The target is a polymerase beta nucleotidyltransferase domain-containing protein from a candidate division KSB1 bacterium.

Target sequence: MARDISSYVEGWRQKILRERRANEERRQQALADARNIARFLAENHGVKKVLGIGSAFQENRFGPHSDIDLVAEGLPQAGYFALLAEISVLTKFKVDLIPFESATALLKQRVAEEGVQLWP

Starting minibinder sequence: MSDEEEEYMFEILENIIDAWEELKRAESSSGSSSDPTIRIEFEDLDGRILVADFTQEQLEDMLLKLFAVLDNGGDVEEFERVVLEYFLP

All structures and binding effects here are predicted by computer, and none is an experimental finding.

We begin with F67Y, in the binder's second helix, where Phe67 rests against the target's Tyr8, Val9 and Trp12. Computed binding goes down sharply. The tyrosine still reaches Tyr8 and Trp12 but loses Val9, which suggests that this nonpolar patch has trouble accommodating a hydroxyl group. The starting design remains our template, the best design so far and the one we mutate next.

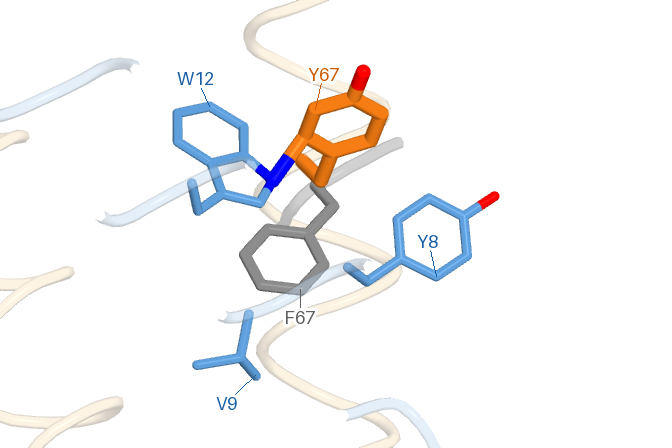
F67Y beside the target's Tyr8, Val9 and Trp12, with the old side chain in gray, the new one in orange and target residues in blue. In every panel, a dashed line is a polar contact in that particular model; the discussion ignores those that don't recur across predictions.

Now we pair F67H, at the same site, with E6A, which removes a first-helix glutamate lying near the like-charged target Glu19. This mutant scores below the template. Ala6 makes no lasting contact, while His67 touches Tyr8 and hydrogen-bonds to Trp12 but misses Val9. A polar ring may suit the patch poorly, though the two mutations cannot be judged separately.

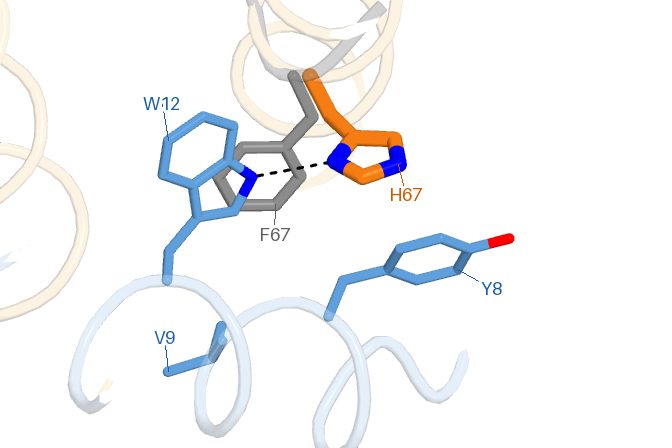
F67H with the target's Tyr8, Val9 and Trp12.

E14Y and L64G involve both helices. The binder's Glu14 lies against target Ile16 and forms a salt bridge with Arg20, and its Leu64 nestles among target Arg3, Ile5 and Tyr8. Together the mutations are predicted to diminish binding. Tyr14 gives up the salt bridge but hydrogen-bonds to Arg13 and lies along the target's Arg13, Ile16 and Leu17. Gly64 loses hold of the target. Since glycine also tends to destabilize helices, it is the likelier culprit.

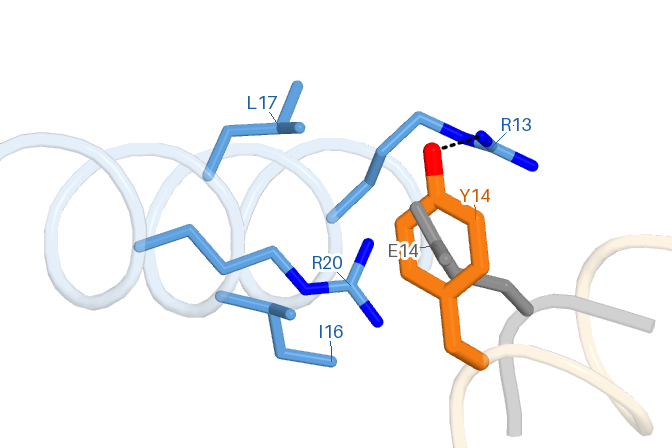
E14Y with the target's Arg13, Ile16, Leu17 and Arg20.

With F67L and D71L, we replace both the ring on the target's Tyr8, Val9 and Trp12 and an aspartate that hydrogen-bonds to Tyr8. We expect a much weaker binder. Leu67 reaches only Trp12, and Leu71 finds no stable partner. Both positions have let go of Tyr8, so perhaps leucine is too short to span the patch, with the lost hydrogen bond adding to the cost.

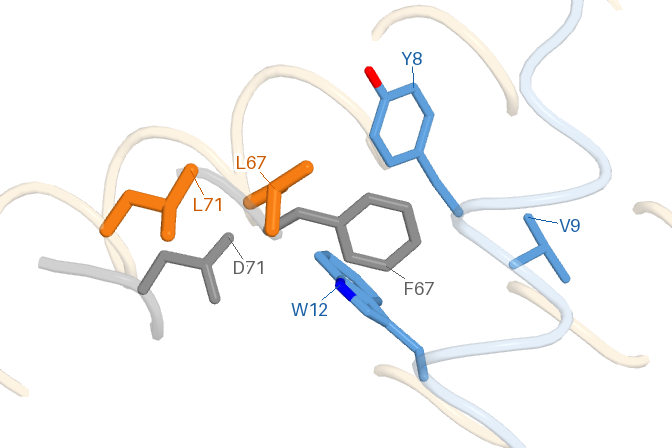
F67L and D71L with the target's Tyr8, Val9 and Trp12.

F10W and W20V alter aromatic residues in the first helix. Phe10 covers the target's Ile16 and Glu19, and Trp20 covers its Ile5, Ser6 and Val9. The pair is predicted to be very harmful. The model cannot place this binder reliably, so we have no new contacts to interpret. Crowding at position 10 or a gap at position 20 could be responsible.

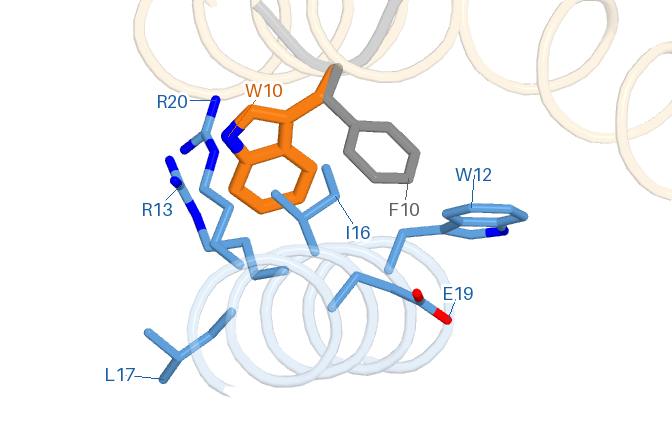
F10W, laid onto the template's pose, with the target's Trp12, Arg13, Ile16, Leu17, Glu19 and Arg20.

Next come E14A, removing the glutamate that meets target Ile16 and Arg20, and F67M, replacing the ring on Tyr8, Val9 and Trp12. Computed binding is essentially unchanged, and we keep the template. Ala14 only grazes its former partners, so the salt bridge seems dispensable. Met67 keeps all of phenylalanine's partners, probably because it is long, flexible and nonpolar.

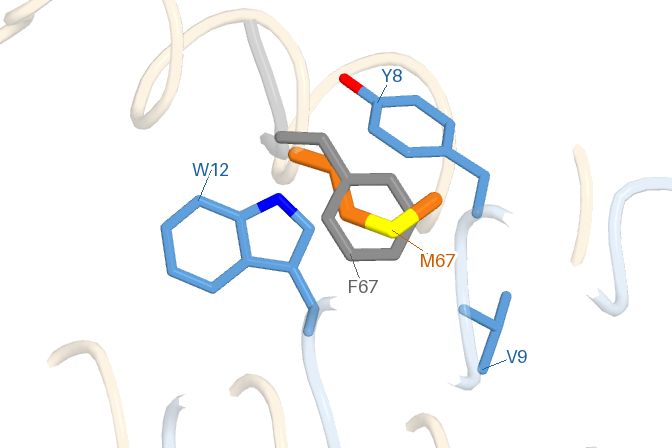
F67M with the target's Tyr8, Val9 and Trp12.

Consider D3E with E14K. The binder's Asp3 hydrogen-bonds to a target loop, through the backbone of Gly63, His65 and Ser66, while Glu14 pairs with Arg20. The mutant is expected to be a weaker binder. The longer Glu3 stays on the loop but loses the backbone bonds to Gly63 and Ser66, and Lys14 puts a positive charge beside Arg20. Either a poorer loop fit or charge repulsion could account for the decline.

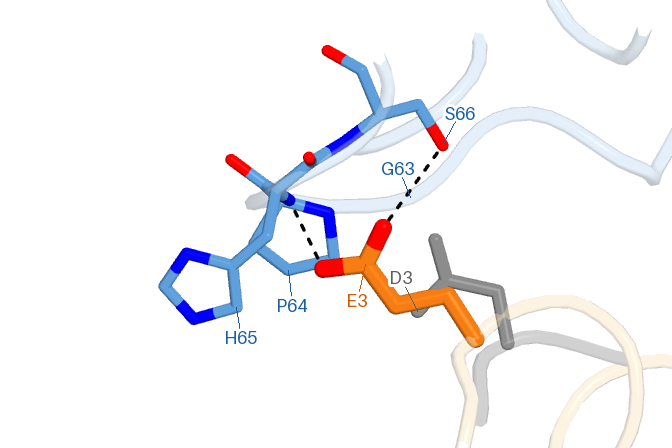
D3E with the target's Gly63, Pro64, His65 and Ser66.

F10Y adds a hydroxyl to the ring that covers the target's Ile16 and Glu19. It is predicted to be harmless, with no gain that would change the template. Tyr10 keeps that packing and hydrogen-bonds to Glu19. The new bond may simply repay the cost of taking these polar groups out of water.

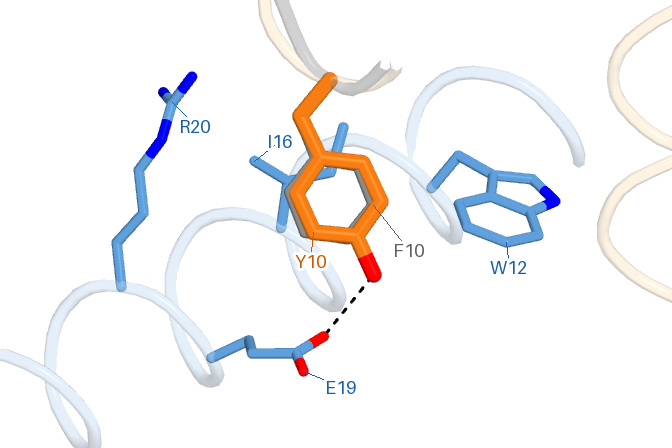
F10Y with the target's Trp12, Ile16, Glu19 and Arg20.

Now take I17M and E60A. In the first helix, Ile17 touches the target's Val9 and Arg13, and in the second, Glu60 leans on its Ile5. The combination is predicted to boost binding, and it becomes the template. Met17 and Ala60 keep the same partners, but contacts appear nearby: binder Trp20 meets target Asp4, Gln56 meets Ala2, and Glu57 hydrogen-bonds to the backbone of Arg3. Meanwhile, binder Lys24 and Asp71 lose their hydrogen bonds to Ser6 and Tyr8. A small, uncharged residue beside Ile5 may let the target's N-terminus settle closer, although methionine could contribute just as much.

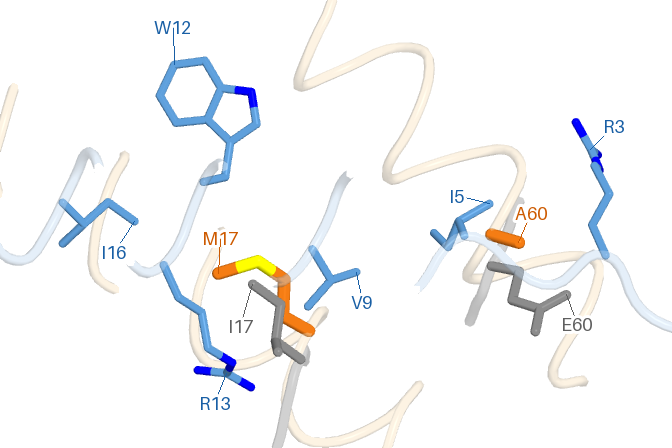
I17M and E60A with the target's Arg3, Ile5, Val9, Trp12, Arg13 and Ile16.

On this template, W20Y replaces the tryptophan lying across the target's Asp4, Ile5, Ser6 and Val9. The mutant scores about level with the template and is set aside. Tyr20 retains Ile5 and Val9 and hydrogen-bonds to the backbone of Arg3 and Ile5. Those bonds may make up for the smaller ring.

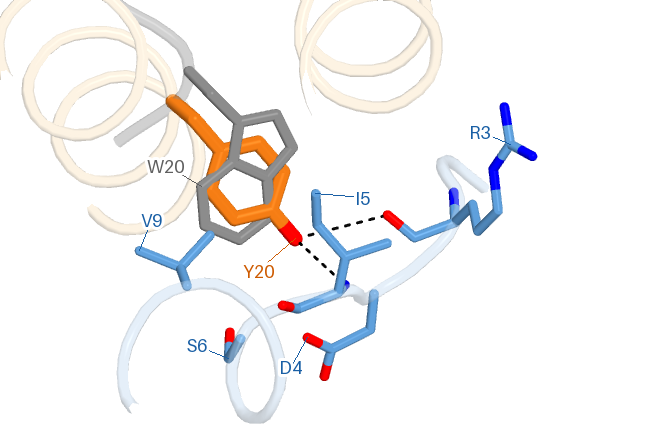
W20Y with the target's Arg3, Asp4, Ile5, Ser6 and Val9.

One helical turn along, K24V changes a lysine that only brushes the target's Asp4 and Ser6. Computed binding goes down. The binder shifts, Val24 ends up against target Glu19, and the newly gained contacts with Ala2, Arg3 and Asp4 disappear. The lysine's light contacts hardly explain this, though its charge may help orient the binder, and valine is less at home in a helix.

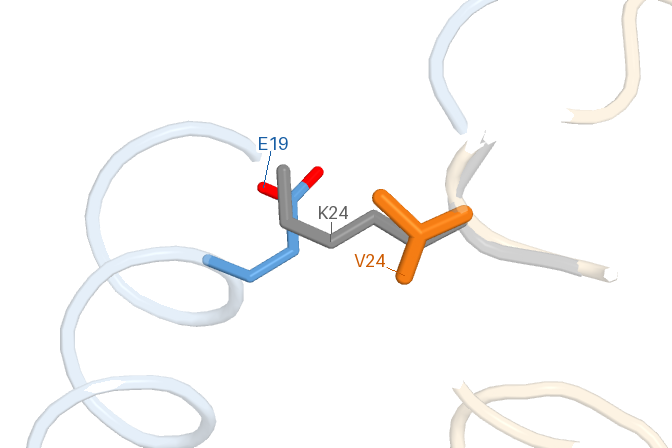
K24V, with the old binder laid onto the new pose, beside the target's Glu19.

L63G strips away a second-helix side chain that rests on the target's Ile5. This is predicted to be harmful. Gly63 of the binder has no persistent contact, and the binder adopts a different pose. The leucine probably helps seat Ile5, and may also support its own helix.

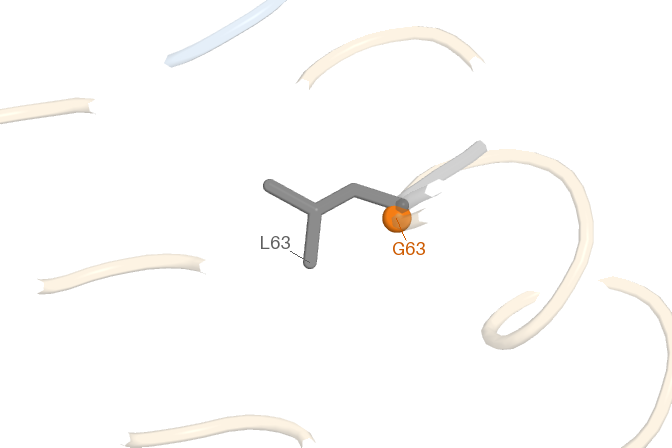
L63G, with the old binder laid onto the new pose and no target residue near enough to draw.

We return to F10Y, over the target's Ile16 and Glu19, this time with E27L, at a binder position that has no regular contact with the target. Computed binding holds steady, and neither mutation is kept. Tyr10 again hydrogen-bonds to Glu19, and Leu27 stays clear of the target. A nonpolar side chain presumably offers little when it has nothing to cover.

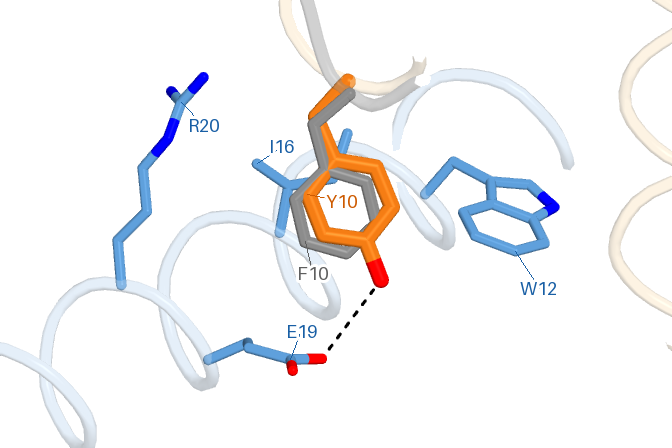
F10Y with the target's Trp12, Ile16, Glu19 and Arg20.

L63F puts a ring in place of the leucine on target Ile5. The mutant scores far below the template. Phe63 reaches Tyr8 as well as Ile5, but the binder's Phe67 loses Val9 and its Glu14 loses Ile16. The extra bulk seems to disturb neighboring packing. Taken with the glycine result, this suggests that the site needs a medium-sized side chain.

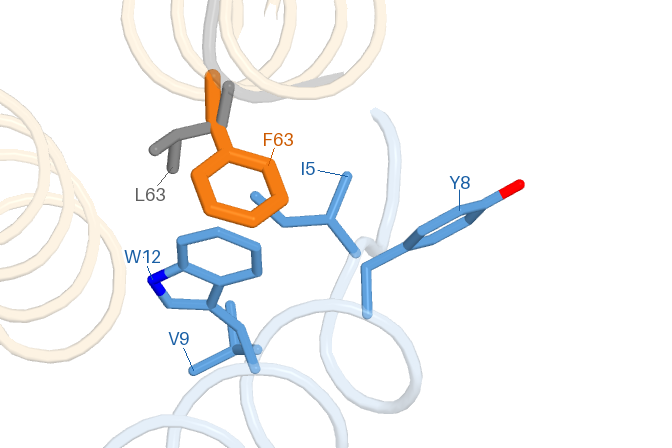
L63F with the target's Ile5, Tyr8, Val9 and Trp12.

Here is F67M alone, replacing the ring on the target's Tyr8, Val9 and Trp12. It is predicted to be neutral, so Phe67 stays. Methionine again preserves the whole patch, whereas tyrosine, histidine and leucine each lost Val9. We can infer that nonpolar reach matters more here than aromaticity.

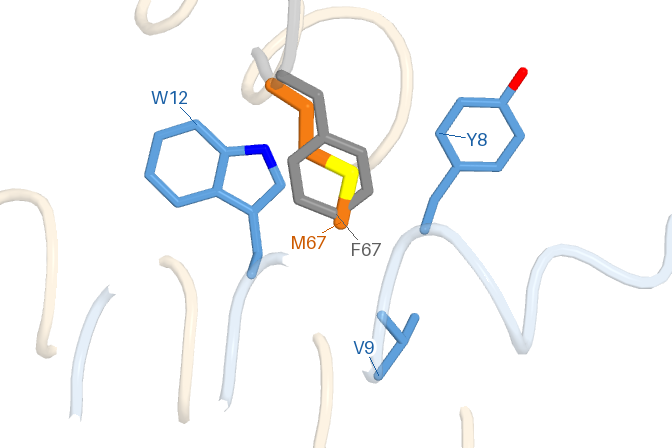
F67M with the target's Tyr8, Val9 and Trp12.

E14M and E21Q remove two negative charges from the first helix. Glu14 touches target Ile16 and pairs with Arg20, while Glu21 touches Val9 and pairs with Arg13. We expect a binder about as strong as the template, which we retain. Met14 lies against Arg13 and Ile16, and Gln21 makes only glancing contact. The binder's Glu11 picks up Arg20 and its Asp18 still pairs with Arg13, so neighboring acids may be covering the loss.

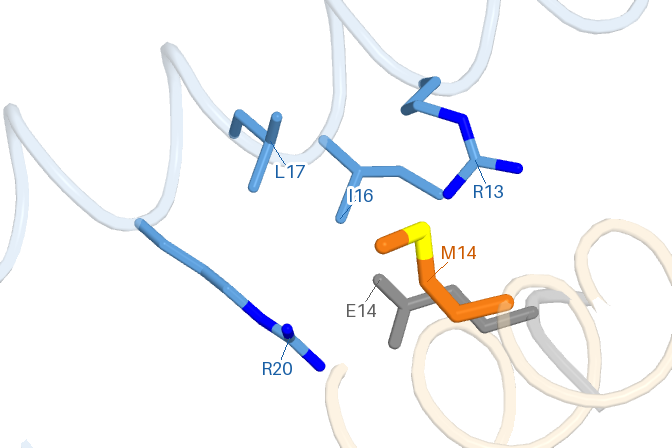
E14M with the target's Arg13, Ile16, Leu17 and Arg20.

E7F replaces another first-helix glutamate, one that forms a salt bridge with target Arg20. The mutation is predicted to be helpful, and it enters the template. Phe7 gives up Arg20 and lies against Arg61 in the target's loop, while binder Asp3 loses its backbone bond to Gly63. An aromatic ring can pack well against an arginine side chain, and this may be worth more than the old salt bridge, especially with binder Glu14 still holding Arg20.

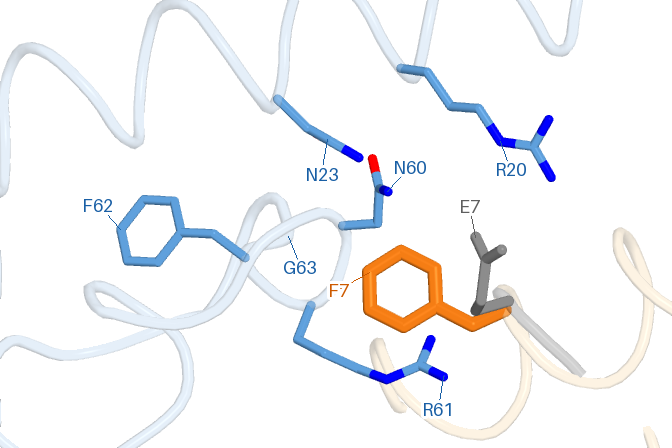
E7F with the target's Arg20, Asn23, Asn60, Arg61, Phe62 and Gly63.

The best design overall therefore carries E7F, I17M and E60A. It is expected to be a much stronger binder than the starting design, and its interface is modelled with confidence.

Final sequence: MSDEEEFYMFEILENIMDAWEELKRAESSSGSSSDPTIRIEFEDLDGRILVADFTQEQLADMLLKLFAVLDNGGDVEEFERVVLEYFLP

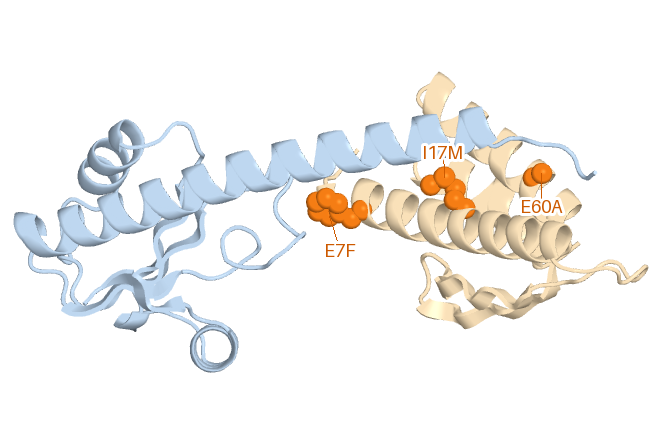
The final complex, with the target in pale blue, the binder in pale orange and the side chains that differ from the start as orange spheres.

So what does this target want? The predictions favor nonpolar coverage of its Ile5, Tyr8, Val9, Trp12 and Ile16. On the binder's second helix, that means phenylalanine or methionine at 67, leucine at 63, and probably leucine at 64. On the first helix, it means phenylalanine or tyrosine at 10 and tryptophan or tyrosine at 20. Met17 and Ala60 are favored as a pair.

Around this core, the predictions favor phenylalanine at binder position 7 against target Arg61, and keeping Asp3 on the His65 and Ser66 loop. They also favor Lys24, which pairs with target Asp4 in the final model. Binder acids face the target's Arg3, Arg13 and Arg20, but those at 14 and 21 appear replaceable.

The changes to avoid, by these predictions, are a polar ring at 67, glycine or phenylalanine at 63, and valine at 24. Leucine at 67 or 71, glycine at 64, tryptophan at 10, valine at 20, glutamate at 3 and lysine at 14 are also suspect, though each was seen only alongside another mutation.